Researcher: Our target is a bacterial protein described as a phage ABA sandwich domain-containing protein, possibly just one domain of it. The binder is a nanobody, numbered sequentially along its chain.

Target: MHPEIRKILSQKDIEWYGDLEDDCSARWAGLILRAEMMDDDRWWWAVSDAKNDLLEIDSSNNHDLICKTATSARTRAETAAKEYIHSFLGL

Starting nanobody: QVQLVESGGGLVQAGGSLRLSCVVSGSDVRILMGGWYRQAPGKQRELVAAILPSGILLYVDSVKGRFTISKDNAKKTVYLQMNSLKPEDTADYFCNLAVYGGSYLEVWGQGTQVTVSS

Here is the predicted structure of the unmutated complex.
């Protein structure tokens, strides 16, 4: 395990921008994370590859759990982004 | 459908150089991430270098300044340039790519042996 790689992946500083209670985004490790309110108490989130036409890596549509809050959606997007990178690196 | 072919390994004297190539087959395939790993006999496979989305490059300390990872999407190839080789670099080197070609896939190559003699 490489400490430098672990430090990059130990994110406490994913900065979200936009309207945090309606439609917001973040950039991390070359990925774009999105969280967007769809209906009352229903949020969509997604993780996309910034350099490949926003190719969707994962989203709430691929999971059964419904995110009811903005914070939950952002947390799920962050987890999915970390799992994508971490799994590839074998961490 | 999607296959990886590694090449460029061989026998080289200490201080020498080798360039490993990792070519992915298939039309409309894009390389999202790439990594080179190595495994010496009796040891676990370890990451050597990786290229992440947006072009972020990662190297293990033992190869920094000597090895360079790069990607050429037009040729569907990821390279590892290995300079100032040491006997400790002797291992099977494996390429792992995350690619997209209608769906997401992770593909491993068969490995290419690098042997550095003193």
């Amino acid at each position: 395990m490489h400490p430098e790689i672990r430090k990059i992946l130990s994110q406490k500083d994913i900065e979200w921008y936009g309207d945090l209670e309606d439609d917001c985004s973040a950039r991390w490790a070359g990925l774009i994370l999105r969280a967007e309110m769809m209906d009352d108490d229903r949020w969509w989130w997604a993780v996309s590859d910034a350099k490949n036409d926003l190719l969707e890596i994962d989203s709430s549509n691929n999971h059964d759990l419904i995110c009811k809050t903005a914070t939950s959606a952002r947390t799920r997007a962050e987890t999915a982004a970390k799992e994508y990178i971490h799994s590839f690196l074998g961490l | 459908q999607v296959q990886l072919v590694e090449s460029g390994g061989g026998l080289v004297q200490a201080g020498g150089s080798l360039r490993l190539s990792c070519v992915v087959s298939g039309s409309d395939v894009r390389i999202l991430m790439g990594g080179w790993y190595r495994q010496a006999p009796g040891k676990q496979r370890e990451l050597v270098a990786a290229i992440l989305p947006s072009g972020i490059l990662l190297y293990v300390d033992s190869v920094k300044g000597r090895f360079t990872i790069s990607k050429d999407n037009a040729k569907k190839t990821v390279y590892l340039q290995m300079n100032s080789l040491k006997p400790e670099d002797t291992a099977d080197y494996f390429c792992n790519l995350a690619v997209y070609g209608g769906s997401y896939l992770e593909v491993w190559g068969q490995g290419t042996q690098v042997t550095v003699s003193s």

Where is the site?

Modeller: It spans helical residues such as the target's I5, Y84, I85 and F88, strand residues such as L31 and L55, and neighbouring loops. All structures and effects on binding here are computed predictions, not measurements. Each mutant is built on the best design so far, the reference.

Researcher: The binder's R30 contacts target N52 and forms a salt bridge with D53, its S54 grazes target A29, G30 and K51, and its Y100 rests on target L55. If we make R to D at position 30, S to T at 54 and Y to I at 100, do we lose affinity?

Modeller: Yes, predicted affinity falls, and no reliable pose emerges. Aspartate could repel target D53, but the three replacements can't be separated.

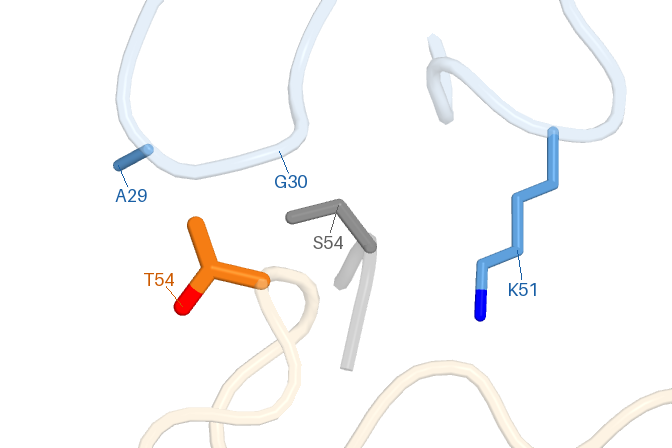
S to T at position 54 near target A29, G30 and K51, with the old side chain gray, the new orange and target residues blue. Only one of the repeated predictions is pictured each time, with dashes for its possible hydrogen bonds; only those that persist from model to model count as bonds in the text.

Researcher: The binder's M33 lies against target Y84 and F88. With M to Y at position 33, R to Y at 30 and Y to L at 100, is binding tighter or looser?

Modeller: Looser, by prediction, with an uncertain pose. Tyrosine at 30 cannot form the salt bridge, which may contribute.

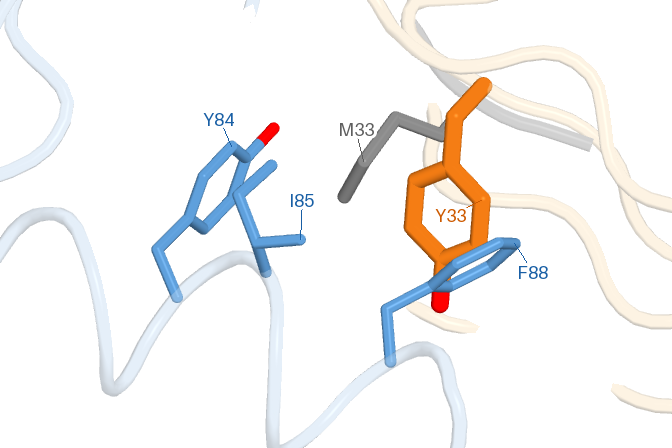
M to Y at position 33, overlaid on the earlier pose, with target Y84, I85 and F88.

Researcher: In CDR2, L52 touches target I85 and L89, while Y59 has no lasting contact. True or false: with L to M at position 52 and Y to K at 59, it binds less well.

Modeller: True, as modelled. Without a dependable pose, the cause stays open.

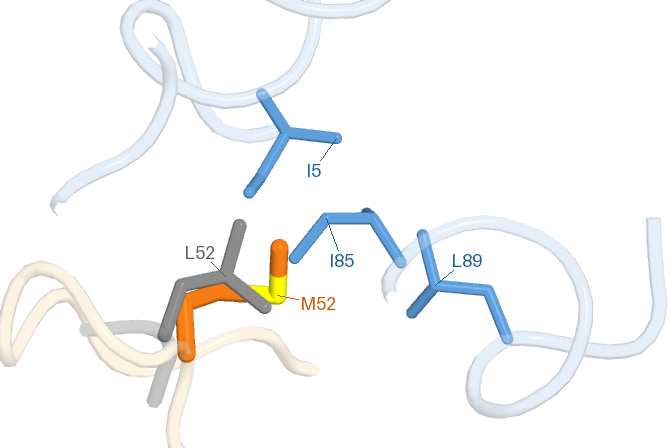
L to M at position 52, with target I5, I85 and L89.

Researcher: The binder's L58 touches target I5, and its L97 brushes target F88. Do L to E at position 58 and L to P at 97 strengthen binding?

Modeller: No, predicted binding weakens, and the pose is unresolved. A charge beside isoleucine could be costly, as could proline's constraint on the CDR3 backbone.

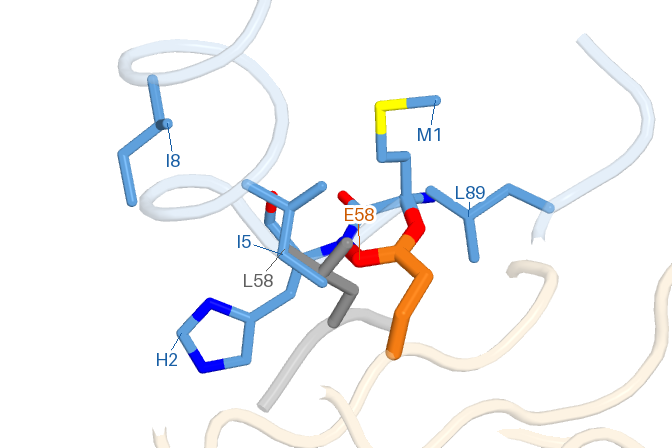
L to E at position 58, with target H2, I5, I8 and L89.

Researcher: The binder's G34 just reaches target F88, and its G55 target K51. What happens with G to Q at position 34, S to T at 54 and G to S at 55?

Modeller: Binding is expected to weaken. All three add bulk, but there is no trustworthy pose to show whether that matters.

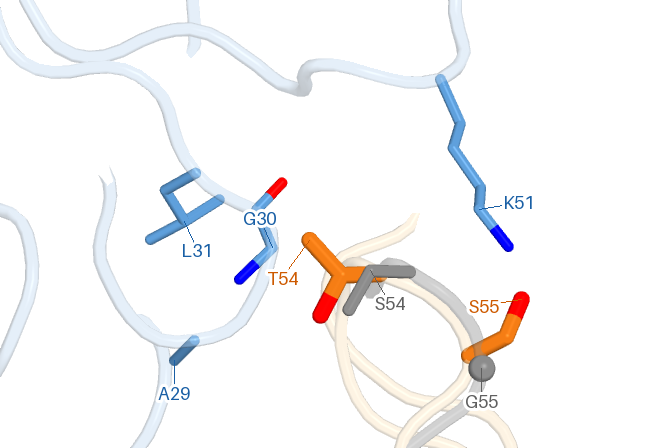
S to T at position 54 and G to S at 55, overlaid on the earlier pose, with target A29, G30 and K51.

Researcher: In CDR3, A98 sits against target F88. Is A to L at position 98 a help, a hindrance, or neither?

Modeller: A predicted hindrance, with no firm pose. Leucine may not fit in these particular surroundings.

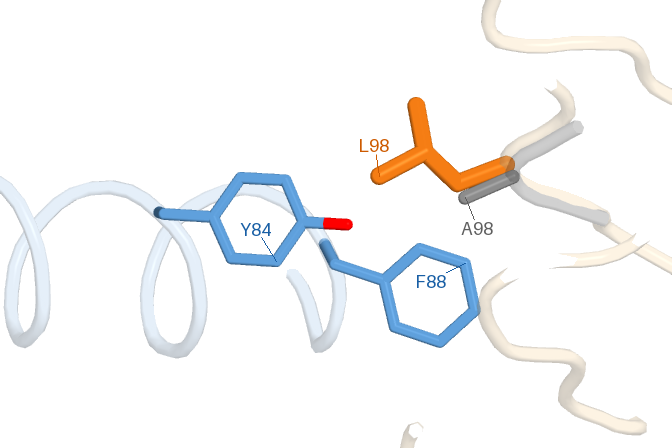
A to L at position 98, with target Y84 and F88.

Researcher: If we make only G to D at position 55, where glycine skims target K51, do we lose affinity?

Modeller: No, we gain predicted affinity, and this becomes the reference. The aspartate holds no steady contact, so contacts don't explain it, though attraction to that lysine is plausible.

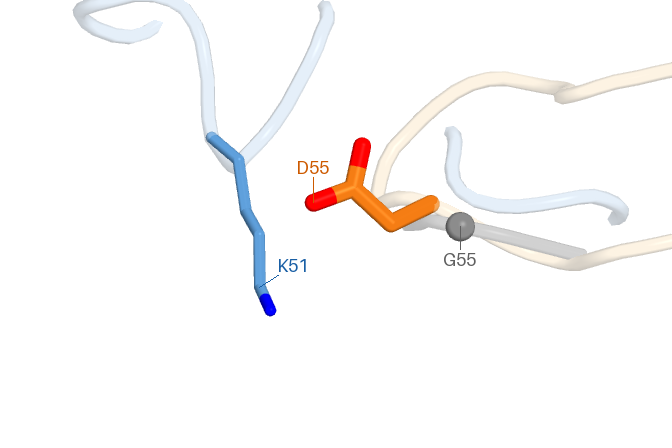
G to D at position 55, with target K51.

Researcher: The binder's L52 now rests on target L89. Is L to M at position 52 alone tighter or looser?

Modeller: Looser in the prediction, although methionine reaches both target I85 and L89. The binder's E106 gains a hydrogen bond to the target's F88 backbone, but its D61 nears the like-charged target E4. Methionine's flexibility may cost more than its reach earns.

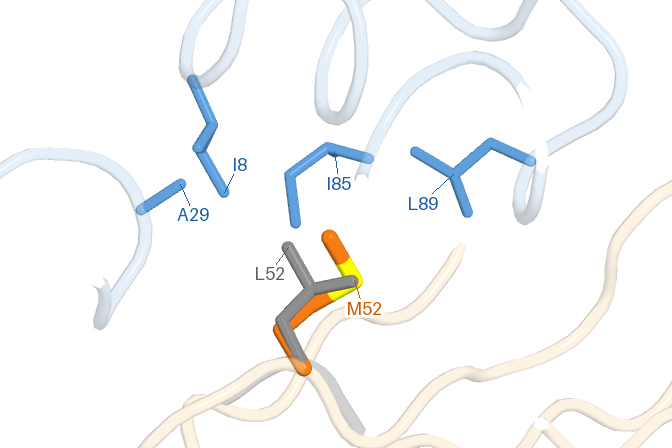
L to M at position 52, with target I85 and L89.

Researcher: The binder's R30 still pairs with target D53, and its I56 touches target A29. True or false: R to S at position 30 with I to P at 56 binds less well.

Modeller: True, it is predicted to bind far less well, with no settled pose. Serine gives up the salt bridge, and proline may distort CDR2.

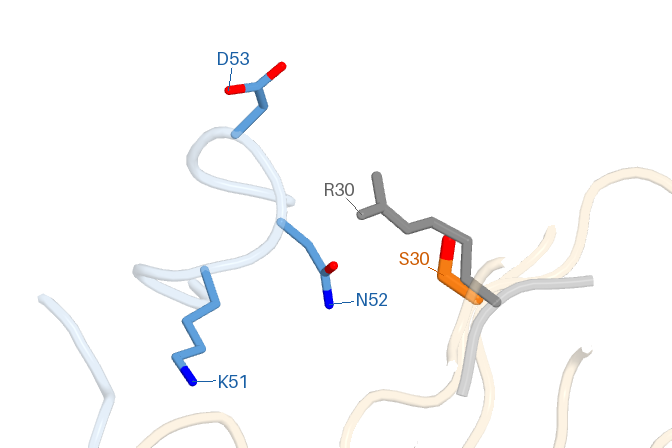
R to S at position 30, with target K51, N52 and D53.

Researcher: In CDR3, Y104 leans on target Y84. Does Y to I at position 104 strengthen binding?

Modeller: Yes, stronger binding is predicted, and we carry it forward. Isoleucine meets target I57 instead, where a nonpolar side chain probably suits the strand.

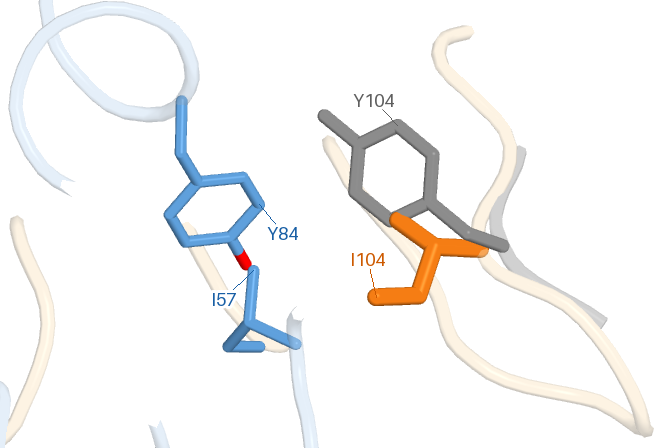
Y to I at position 104, with target I57 and Y84.

Researcher: The binder's S54 now touches target G30 and K51, hydrogen-bonding to the G30 backbone. What happens with S to Y at position 54, plus I to T at 104, the residue against target I57?

Modeller: Predicted binding gets much weaker. Tyrosine keeps the packing without the hydrogen bond, while threonine leaves target I57 and only grazes Y84. Either loss could matter.

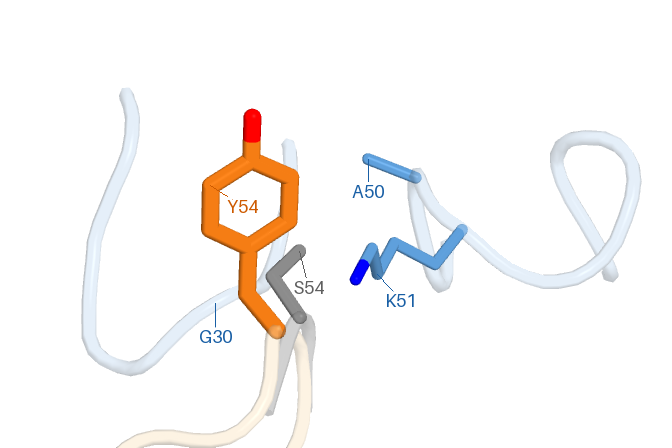
S to Y at position 54, with target G30, A50 and K51.

Researcher: The binder's M33 contacts target Y84 and F88, and its Y100 target L55. What is your verdict on M to I at position 33 with Y to I at 100?

Modeller: A large hindrance, as computed. Both isoleucines keep those partners, but the binder's R30 loses its salt bridge and its L32 leaves target N52 and L55. The branched side chains may displace CDR1.

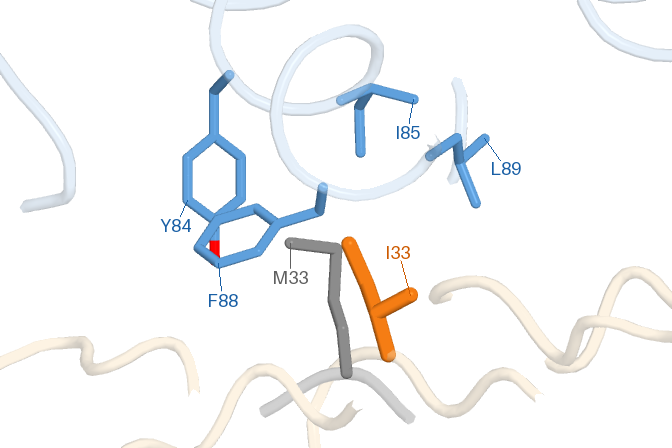
M to I at position 33, with target Y84, I85 and F88.

Researcher: The binder's N96 lies against target F88. If we make N to G at position 96, do we lose affinity?

Modeller: Yes, modelled affinity falls. Glycine scarcely reaches the ring, and new contacts from the binder's Y37 and W108 to target L91 apparently don't compensate.

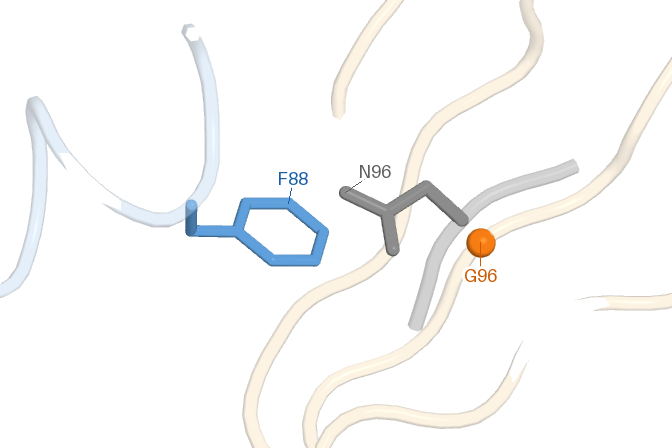
N to G at position 96, with target F88.

Researcher: The binder's P53 nestles against target G30, L31 and I85, its S54 bonds to the target's G30 backbone, and its Y59 has no regular partner. Is P to I at position 53, with S to T at 54 and Y to F at 59, tighter or looser?

Modeller: Far looser by prediction, with no credible pose. Losing proline may unsettle the loop, though this mutant doesn't isolate that.

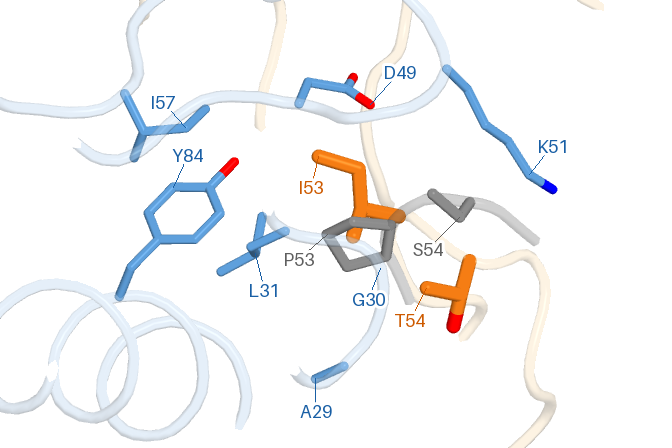
P to I at position 53 and S to T at 54, with target A29, G30, L31 and K51.

Researcher: The binder's L32 touches target N52 and L55, its I56 target A29, and its L58 target I8. True or false: L to F at position 32, I to M at 56 and L to Y at 58 together weaken binding.

Modeller: True, predicted binding drops sharply. Phenylalanine moves to target L31, D49, I57 and Y84, methionine stays on A29, and tyrosine shifts to H2 and I5. The larger rings may disturb the fit.

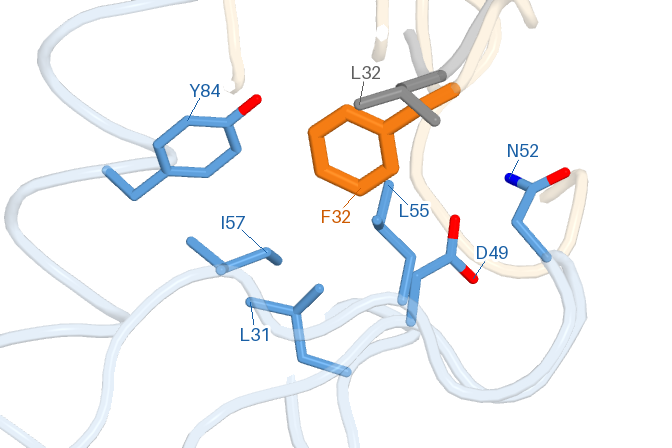
L to F at position 32, with target L31, D49, N52, L55, I57 and Y84.

Researcher: The binder's S54 bonds to target G30, its L57 has no stable contact, and its E106 brushes target S87 and F88. Do S to D at position 54, L to G at 57 and E to Q at 106 strengthen binding?

Modeller: Yes, in the prediction, and all three enter the reference. The binder's D54 makes a backbone-to-backbone hydrogen bond with target A29, and G57 still has no steady partner. Its Q106 packs against target F88 and bonds to that backbone, while its Y37 loses such a bond. No single replacement can take the credit.

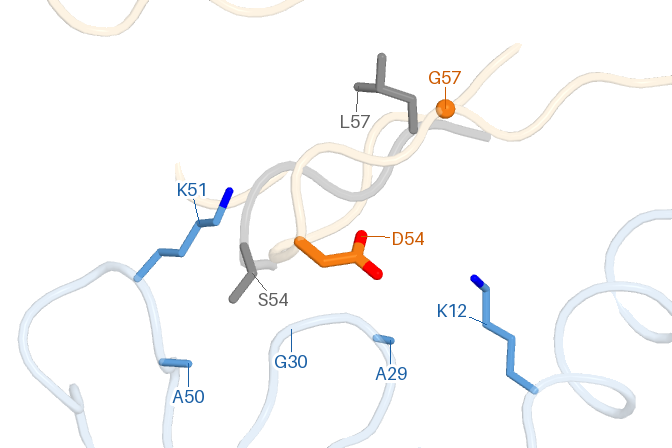
S to D at position 54 and L to G at 57, with target A29, G30 and K51.

Researcher: What happens with just P to V at position 53, where proline meets target G30, L31 and I85?

Modeller: Binding is expected to weaken greatly. Valine keeps only target G30, and the binder loses both R30's salt bridge and D54's backbone bond. Proline probably shapes the loop as well as filling this spot.

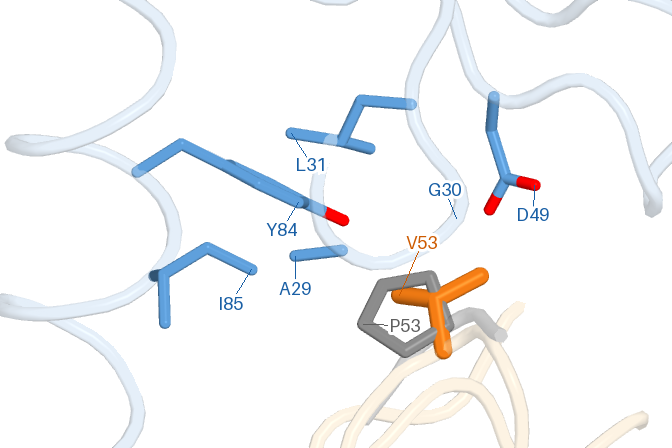
P to V at position 53, with target G30, L31 and I85.

Researcher: The binder's A98 touches target F88, and its I104 now touches target L55. Are A to L at position 98 and I to F at 104 a help, a hindrance, or neither?

Modeller: A predicted help, and both are kept. Leucine spans target Y84 and F88, and phenylalanine covers L55 and I57, probably extending the hydrophobic packing. The same leucine hurt in the starting design, so its effect seems to depend on context.

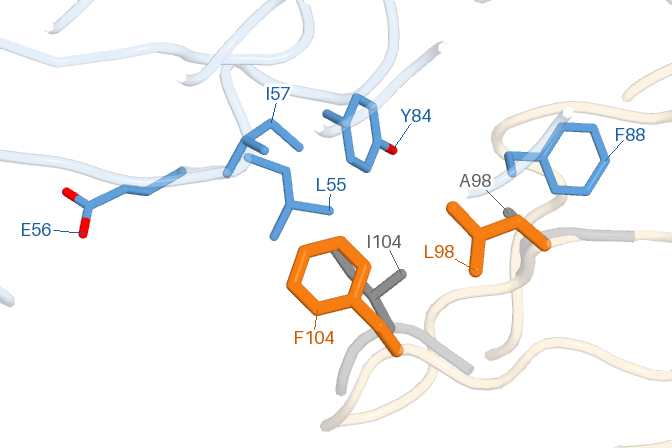
I to F at position 104 and A to L at 98, with target L55, I57, Y84 and F88.

Researcher: If we make L to W at position 32, where leucine meets target N52 and L55, do we lose affinity?

Modeller: Yes, predicted affinity falls steeply. Tryptophan reaches target L31, D49, I57 and Y84, hydrogen-bonding to D49, but the binder's R30 loses its salt bridge, its M33 leaves target Y84, and its P53 leaves target L31. Like phenylalanine, it seems to gain contacts at its neighbours' expense.

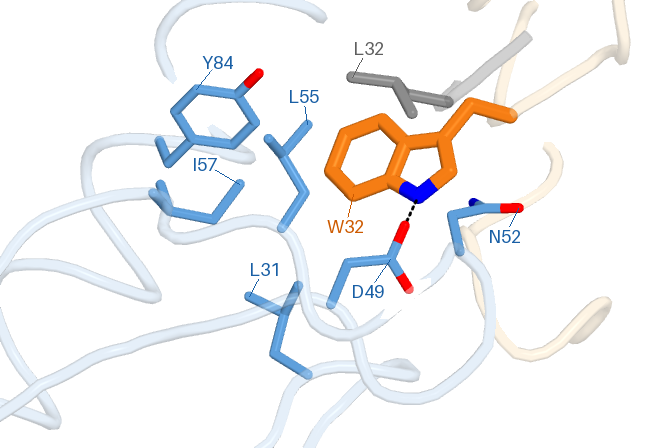
L to W at position 32, with target L31, D49, I57 and Y84.

Researcher: Which design is best overall?

Modeller: The one with D54, D55, G57, L98, F104 and Q106. It is predicted to bind far better than the start, with a confidently modelled interface.

Final nanobody: QVQLVESGGGLVQAGGSLRLSCVVSGSDVRILMGGWYRQAPGKQRELVAAILPDDIGLYVDSVKGRFTISKDNAKKTVYLQMNSLKPEDTADYFCNLLVYGGSFLQVWGQGTQVTVSS

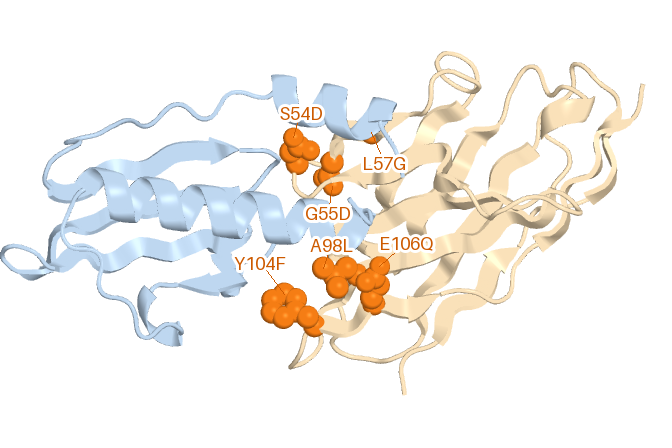
The final complex, target pale blue and binder pale orange, with side chains changed from the start as orange spheres.

Researcher: So what does this target want?

Modeller: The predictions favor nonpolar packing with charged partners alongside. The binder's M33, L98 and Q106 gather around target F88, its Y100 and F104 cover target L55, and its L47 and L58 meet target I5. Leucine at 32 and proline at 53 fit the patch around target L55 and L31.

At the target's loops, they favor arginine at 30 opposite D53, a backbone bond from position 54 to A29, and aspartate at 55, which forms a salt bridge with K51 in the final model.

They disfavor large aromatics at 32, methionine at 52, glycine at 96, and replacing the binder's P53. Every mutant lacking R30 also fares worse, though always with other replacements present. Extra contacts are a poor guide when they come at the cost of existing ones.